The site on this target, a DUF4440 domain-containing protein from unclassified Gemmatimonadota, mixes two kinds of chemistry. Methionine, aromatic and small aliphatic side chains lie among several arginines and a few aspartates. A binder has to cover the nonpolar surface while accommodating charged groups that are costly to take out of water.

Target sequence: MKPLPWLAACCVLAAPSLRAQTPEDEVLAVVRRVFDGMRAGDSAMARSAFDASARLVGVSTDSAGNPRVSLADIGQFLAAVGRPRADVWDERIWDTEVRVDGGLASVWTKYAFYRGEQFSHCGVDVFELVRRPDGWKIVHLADTRRTTNCWTAPK

Starting sequence of the 64-residue minibinder: DDDDDDDDFLELLDILLDFDRNGRLDDPQRARVRRAARNGAFNAYPFYFFSDDDIAAVRRDAER

Predicted complex (target, then binder):
């Protein structure tokens, strides 16, 4: 059979989608893979977005208005992602800013987190990423977390 | 040793998940939560997927 190779080649039909992927698109895709892993309960998928050296930092405010800082173990975070549960863990982000300089990237974004349909908390996520030979990897994830003074998450 | 901490974290995580679903702890869970609070576990473990308000509700239920 003679290949009309690719003529049929989808390529002809899909021309309007031929934008080059930017480093910013690649970085954001890595961040989204964490959230996709959380939604799927797939710790391996979430793990694949992180560098082995990754550190996690949480920032909250006590009743006196003082910041509280916690350091988290990436292993416990990922174990929680993979823990069987009834509800989907859904982190929604918006007003996302991505910056790239060579092999360094940052992502600053508003977020709201839901367990199923139940609102849990909101704040800002901050990711720092580095370019490795096999792709962009998160080396640092920090967030603020609160239950009041939240922005309205888009639907 | 670190494995024991991971088991402890996962046990408490399962209790948080059960409370989220059921709205109430059973008696063994209440005892376990009270022990965790005494031992500072809720300060030591980062329950990223639960708010401070979520944790506070679980702890209040354990004290009933």
């Amino acid at each position: 059979m003679k290949p009309l190779p690719w003529l049929a080649a989808c390529c002809v039909l899909a021309a309007p989608s031929l934008r080059a992927q930017t480093p910013e698109d690649e970085v954001l895709a890595v961040v989204r893979r964490v959230f996709d892993g959380m939604r799927a309960g797939d710790s391996a998928m979430a793990r694949s977005a992180f560098d082995a050296s990754a550190r996690l930092v949480g920032v909250s405010t006590d009743s006196a208005g003082n910041p509280r800082v916690s350091l988290a173990d990436i292993g416990q975070f990922l174990a929680a992602v993979g823990r069987p549960r009834a509800d989907v863990w859904d982190e929604r982000i918006w007003d996302t800013e991505v910056r790239v300089d060579g092999g360094l990237a940052s992502v600053w974004t508003k977020y709201a987190f839901y367990r199923g349909e139940q609102f849990s908390h909101c704040g800002v996520d901050v990711f720092e990423l580095v370019r490795r030979p096999d792709g962009w990897k998160i080396v640092h994830l920090a967030d603020t977390r609160r239950t009041t003074n939240c922005w309205t998450a888009p639907k | 040793d670190d494995d024991d901490d991971d088991d402890d974290f996962l046990e408490l995580l399962d209790i948080l998940l059960d409370f989220d679903r059921n709205g109430r702890l059973d008696d063994p869970q209440r005892a376990r939560v009270r022990r965790a609070a005494r031992n500072g576990a809720f300060n030591a473990y980062p329950f990223y997927f639960f708010s401070d308000d979520d944790i506070a509700a679980v702890r209040r239920d354990a004290e009933r």

No binding measurements enter this account; every structure and outcome is a prediction.

At the start, the binder's first helix runs along the target's Q76, A80, R83 and R85. A binder loop places Y48 and F49 against the target's nonpolar residues, and the binder's third helix reaches the target's R115, S120 and T147. Each mutant is built on, and compared with, the best design so far, called the baseline.

## Mutant 1: positions 6, 22 and 48

The mutant with D6->L, N22->R and Y48->F is a keeper, predicted to bind the target better. In the binder's first helix, D6 lies near the like-charged target D73, whereas L6 rests against target Q76, plausibly replacing repulsion with packing. Binder position 22 has no lasting contact in either form.

In the loop, F48 keeps the tyrosine's packing with target L56, A72 and F77, but gives up its hydrogen bond to the target's V57 backbone and its contacts with R145. No single substitution can take the credit, and all three enter the baseline.

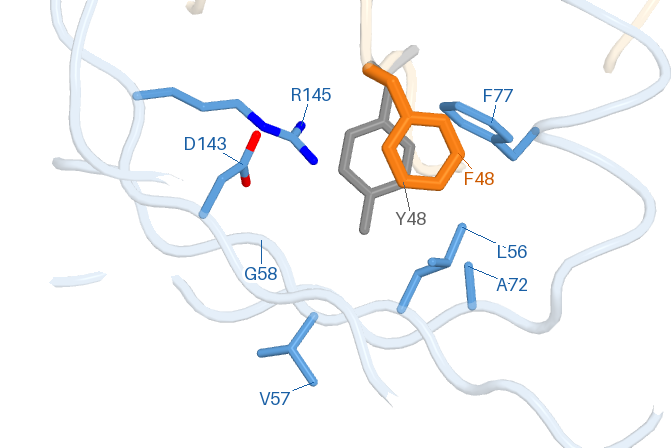
Y48->F beside target L56, V57, A72, F77 and R145, with the old side chain gray, the new one orange and target residues blue. In every panel, a dashed line is a polar contact in that particular model; the text counts only contacts that most of the models share.

## Mutant 2: positions 14 and 48

Once D14->T and F48->Q are made, the modelled interaction is undermined. Binder position 14 trades its salt bridge with target R83 for a hydrogen bond. Binder Q48 touches target F77 and R145 and makes a backbone hydrogen bond to H121, but leaves L56 and A72. Losing the charge pair, putting an amide on nonpolar surface, or both could be responsible. The baseline stands.

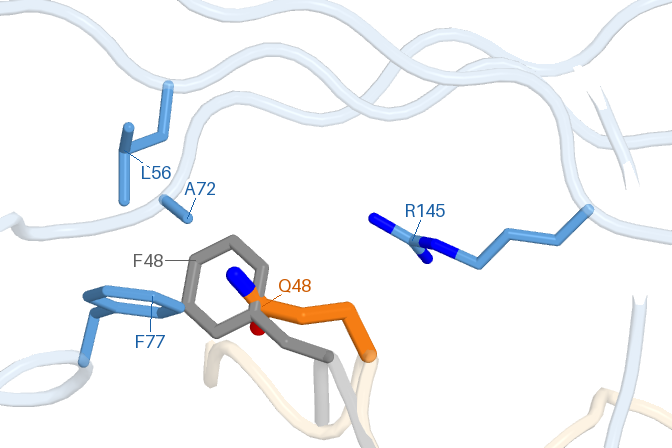
F48->Q with target L56, A72, F77 and R145.

## Mutant 3: positions 9, 46 and 49

With F9->P, P46->R and F49->L, the predicted hold on the target is far looser than the baseline's. Binder P9, a residue that suits helices poorly, keeps target Q76 but loses A80. Binder R46 exchanges proline's packing on target A72 and Q76 for a backbone hydrogen bond to R145.

Binder F49 fills a pocket formed by target M38, F77, A80, V81, W89 and F113, of which L49 reaches only W89. The whole binder also shifts, making blame hard to assign, and the mutant is discarded.

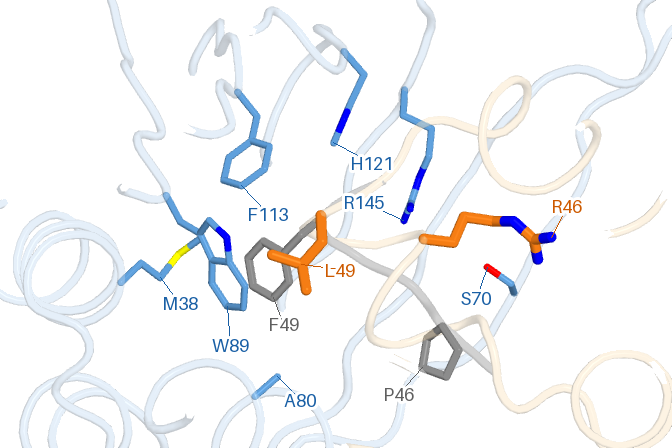
F49->L and P46->R with target M38, A80, W89, F113 and R145.

## Mutant 4: position 53

D53->S in the binder's third helix leaves predicted binding about as it is. The aspartate packs and hydrogen-bonds with target T147, while the shorter serine only grazes it. That contact appears to be worth little, and the baseline keeps D53.

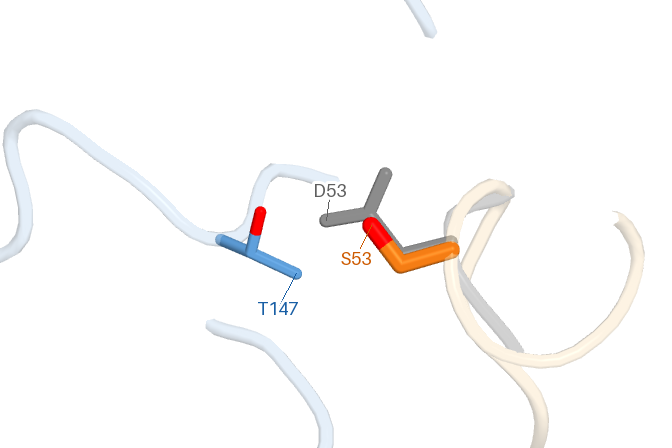
D53->S next to target T147.

## Mutant 5: positions 10, 21 and 52

The mutant carrying L10->D, R21->N and D52->S is one to drop, with much worse computed binding. Binder L10 lies against target A79 and R83; D10 replaces that packing with a salt bridge to R83. Binder position 21 all but leaves target A86, and position 52 loses its hydrogen bond to target S60.

Arginine offers a nonpolar stem as well as a charged tip. Covering the stem may matter more here than pairing with the tip, though the other substitutions cloud the comparison.

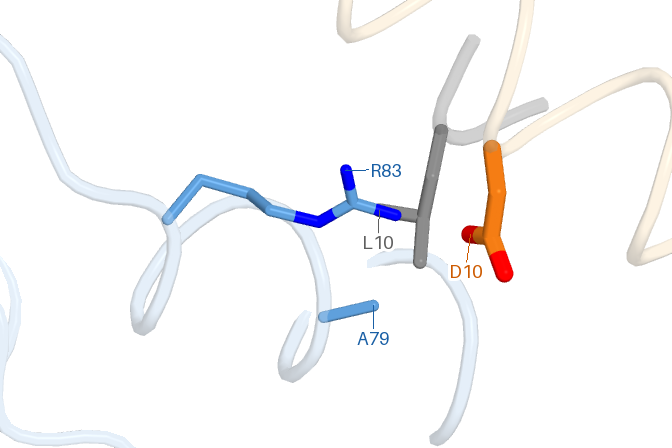
L10->D with target A79 and R83.

## Mutant 6: position 51

After S51->T, the predicted interaction is essentially preserved. The binder's loop serine only brushes target S120, H121 and T147, while threonine, with its extra methyl, packs against H121 and T147. However, binder D52, D53 and D54 lose their hydrogen bonds to target S60, T147 and S120. The gains and losses may cancel, and S51 stays.

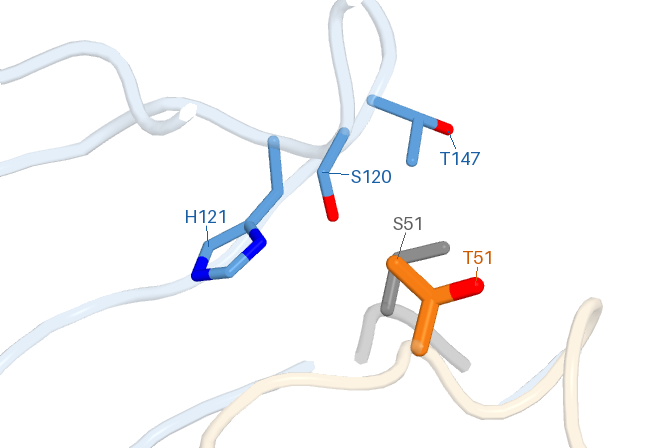
S51->T with target S120, H121 and T147.

## Mutant 7: positions 17 and 53

L17->E together with D53->A gives a far looser modelled grip than the baseline has. Binder position 17 stops packing against target R85 and forms a salt bridge with R83, while binder A53 loses touch with target T147. Since serine is tolerated at 53, suspicion falls on the glutamate, perhaps because it crowds another acid around R83, already paired with binder D14. Neither substitution is kept.

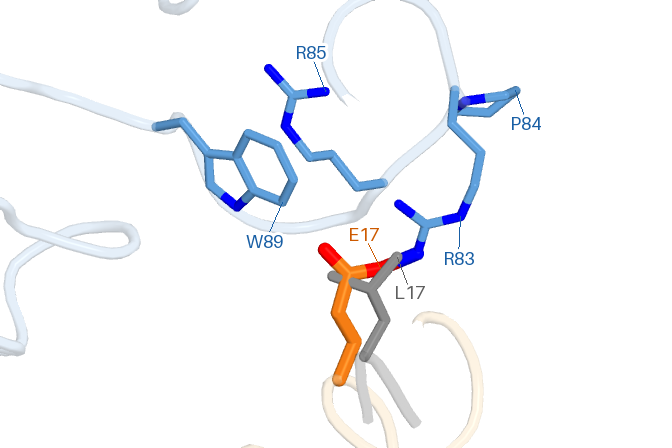
L17->E with target R83, P84, R85 and W89.

## Mutant 8: positions 10 and 47

Making L10->I and F47->Y in the binder has no clear effect on predicted binding. Isoleucine loses target A79 but still lies against R83, consistent with nonpolar cover of that arginine being useful. Binder position 47 scarcely meets target R145 with or without the hydroxyl. The baseline is unchanged.

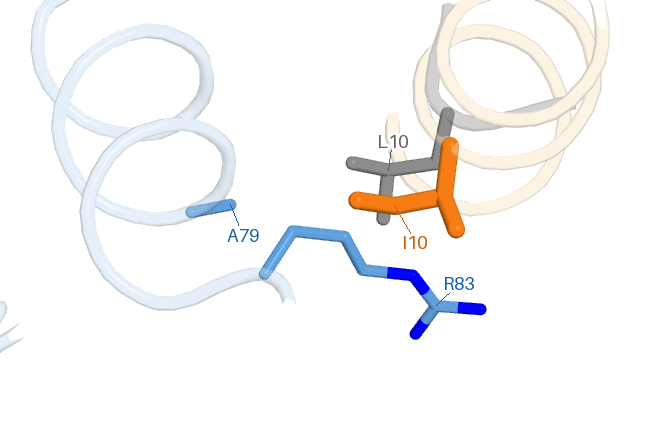
L10->I with target A79 and R83.

## Mutant 9: position 52

The D52->W mutant brings neither gain nor loss in computed binding. At the start of the binder's third helix, tryptophan hydrogen-bonds to target S60 as aspartate does. Nearby, binder F47 and F50 gain backbone hydrogen bonds to target R145, and binder F48 trades target F77 for G58. Position 52 seems to have room for bulk and no strict need for charge. D52 remains.

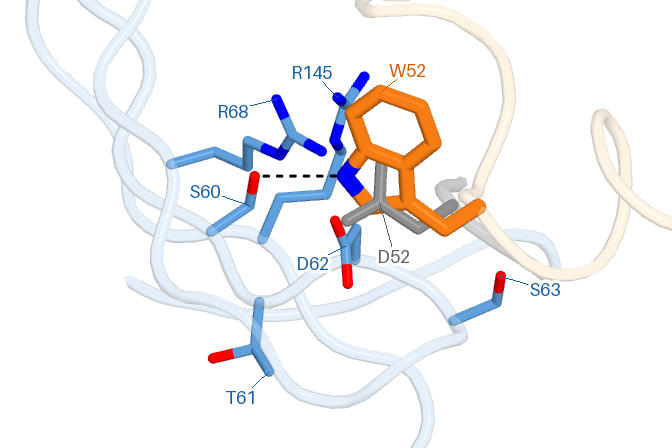
D52->W with target S60, D62, R68 and R145.

## Mutant 10: positions 17 and 21

With L17->A and R21->H in place, the modelled interaction stays near the baseline's. Binder A17 no longer reaches target R85, while binder H21 keeps the arginine's contact with target A86 and adds a hydrogen bond to D87. Binder L13 and F50 also settle against target W89.

These additions may compensate, or the R85 contact may be dispensable. Either way, lost packing alone seems a poor explanation for mutant 7. The pair is not adopted.

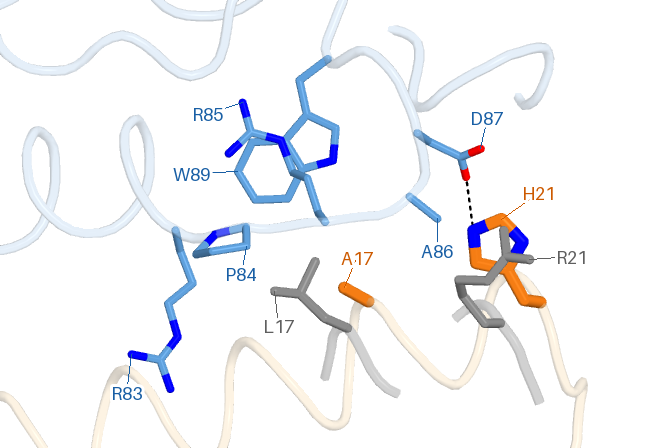
R21->H and L17->A with target R83, R85, A86, D87 and W89.

## Mutant 11: positions 14, 51 and 52

Judged against the baseline, the mutant with D14->W, S51->Y and D52->Y has a far weaker predicted hold. It has no reliable placement on the target, so its contacts cannot be read. The binder loses the acid that pairs with target R83 and gains bulky rings where smaller residues meet target S120, H121 and S60. Because position 52 accepts tryptophan, the other two are likelier causes, but this is uncertain. The baseline stands.

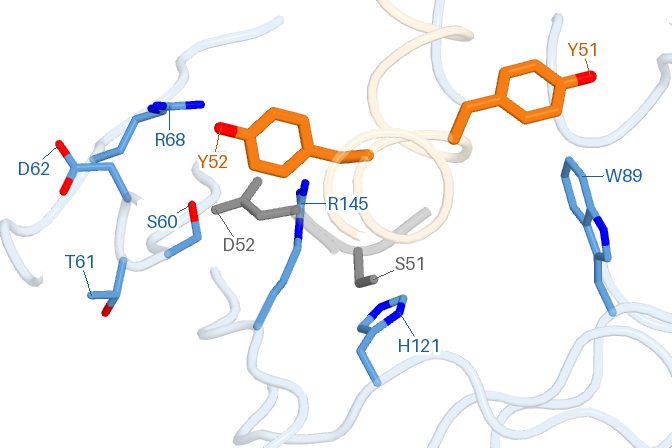
S51->Y and D52->Y, laid onto the baseline's pose, with target S60, R68, H121 and R145.

## Mutant 12: positions 17 and 54

L17->M and D54->E in the binder strengthen predicted binding. Methionine lies along target R85 as leucine does. Glutamate retains the salt bridge to target R115 and the hydrogen bond to S120, and now packs against S120 too. Binder D52 also gains a salt bridge to target R145, and binder F48 reaches target G58.

Each substitution keeps its chemical character while adding reach and flexibility, which may ease the fit. Their shares cannot be separated, and both join the baseline.

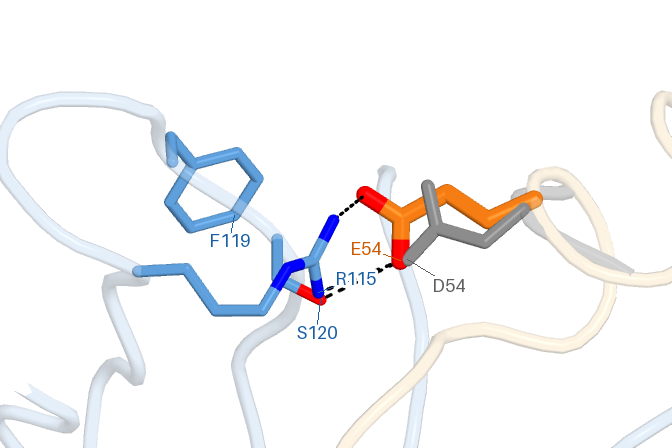
D54->E with target R115, F119 and S120.

## Mutant 13: position 50

The F50->E mutant is dropped, as it is expected to bind much worse. The binder's loop phenylalanine rests on target R115 and makes a backbone hydrogen bond to R145. Glutamate gives up both for a salt bridge with R115, and binder P46, F48 and E54 each lose some packing.

Here the cause is a single substitution. With binder D20 and E54 already paired to target R115, another acid probably offers less than a ring covering the arginine.

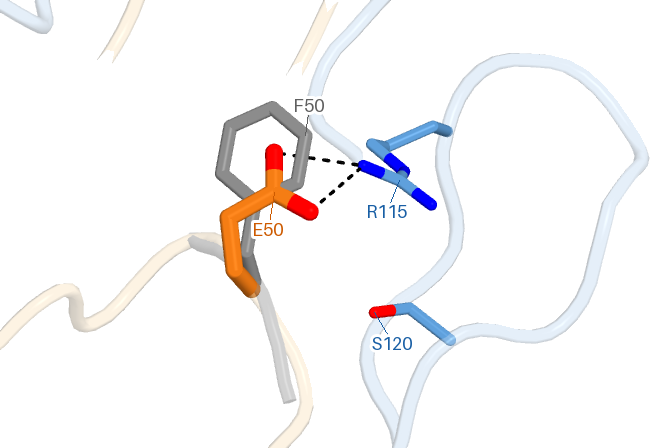
F50->E with target R115 and S120.

## Mutant 14: positions 14 and 49

Once D14->N and F49->V are introduced, the computed interaction is severely undermined. Binder N14 reduces the salt bridge with target R83 to a hydrogen bond, and binder L13 slips off that arginine. Binder V49 keeps target W89 and F113 but withdraws from M38, F77 and A80. The lost charge and the underfilled pocket could each contribute, and neither substitution is carried forward.

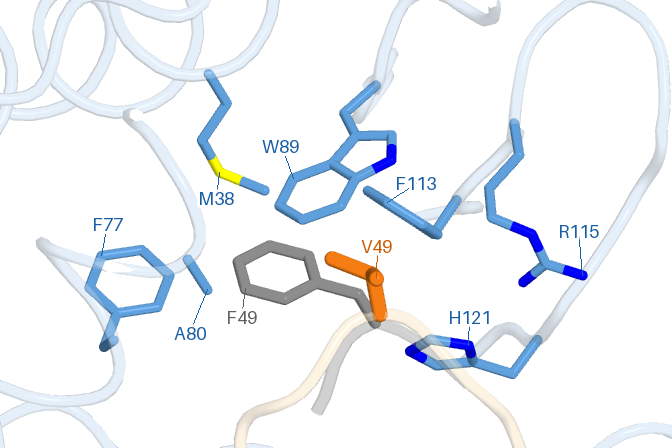
F49->V with target M38, F77, A80, W89, F113 and R115.

## Mutant 15: positions 6 and 10

L6->Q combined with L10->F loosens the predicted hold relative to the baseline. Binder Q6 only skims target Q76 and A79, where leucine packs firmly against Q76. Binder F10 meets the same target residues as leucine, A79 and R83, while binder Y45 loses target Q76. Reduced cover of Q76 is a reasonable explanation, though the larger ring may also fit poorly. Both leucines stay.

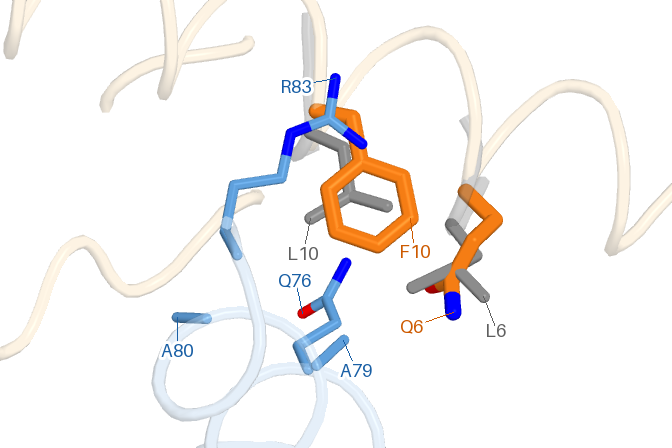
L10->F and L6->Q with target Q76, A79, A80 and R83.

## Mutant 16: positions 13 and 49

L13->V and F49->L in the binder greatly weaken modelled binding. The shorter V13 loses target A80 and R83. Binder L49 keeps its backbone hydrogen bond to target R115 but again packs only against W89, and binder P46 lifts off target A72 and Q76. Both helix and loop lose nonpolar contact, so neither substitution can be singled out. The mutant is set aside.

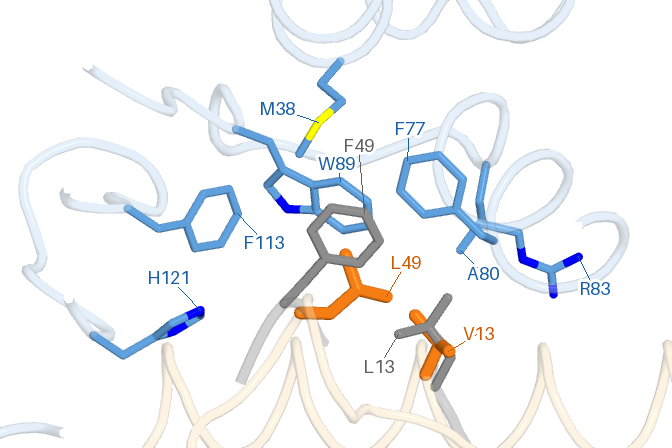
F49->L and L13->V with target M38, F77, A80, R83, W89 and F113.

## Mutant 17: position 49

The F49->A mutant is a keeper, with better predicted binding. Binder A49 gives up target M38, F77 and A80, still touches W89 and F113, and adds a backbone hydrogen bond to S120 beside the one to R115. Its neighbor F48 leaves target G58 and A72 and moves into the pocket, against M38 and A80. Binder L13 gains target W89, although binder D52 loses its salt bridge to target R145.

The pocket thus still holds a ring, supplied from another position. Leucine and valine at 49 may be too small to fill it yet too large to admit F48, though both appear only alongside other substitutions. A49 enters the baseline.

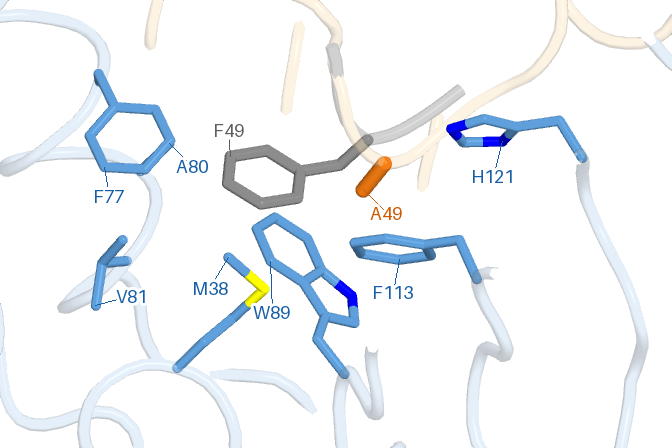
F49->A with target M38, F77, A80, V81, W89, F113 and H121.

## What the target asks of a binder

The best design overall is mutant 17, which carries D6->L, N22->R, Y48->F, L17->M, D54->E and F49->A. Its interface is modelled with confidence, and it is predicted to bind far better than the starting design.

Final sequence: DDDDDLDDFLELLDILMDFDRRGRLDDPQRARVRRAARNGAFNAYPFFAFSDDEIAAVRRDAER

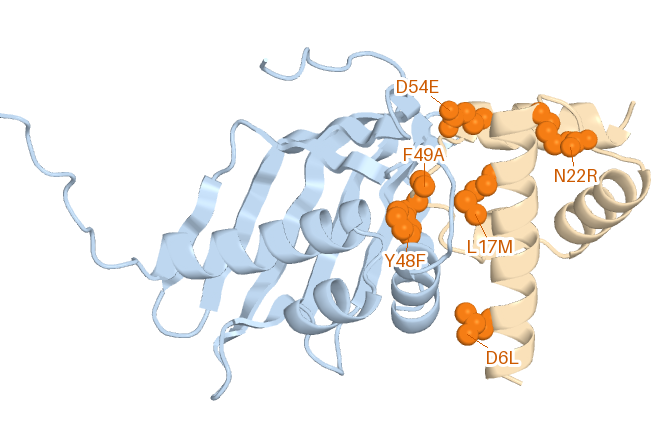
The whole final complex, with the target pale blue, the binder pale orange and side chains that differ from the start as orange spheres.

The predictions favor an aromatic ring in the pocket lined by target M38, F77, A80, W89 and F113. The best arrangement seen uses binder F48, with a small A49 whose backbone bonds to target R115 and S120. They also favor nonpolar binder residues at 6, 9, 10, 13 and 17 along target Q76 to R85, proline at 46 against target A72 and Q76, and phenylalanine at 50 over target R115.

Acids are favored at binder 14, facing target R83, and at 54, facing target R115, although neither is tested alone. Binder positions 47, 52 and 53 appear more forgiving.

The predictions argue against mid-sized aliphatic residues at binder 49 and polar ones at 6 or 48, with the caution that these come from combined substitutions. Most consistently, they disfavor replacing a nonpolar residue that lies on a target arginine with an acid. Mutants that do so at binder 10, 17 or 50 each gain a salt bridge and are still predicted to bind much worse.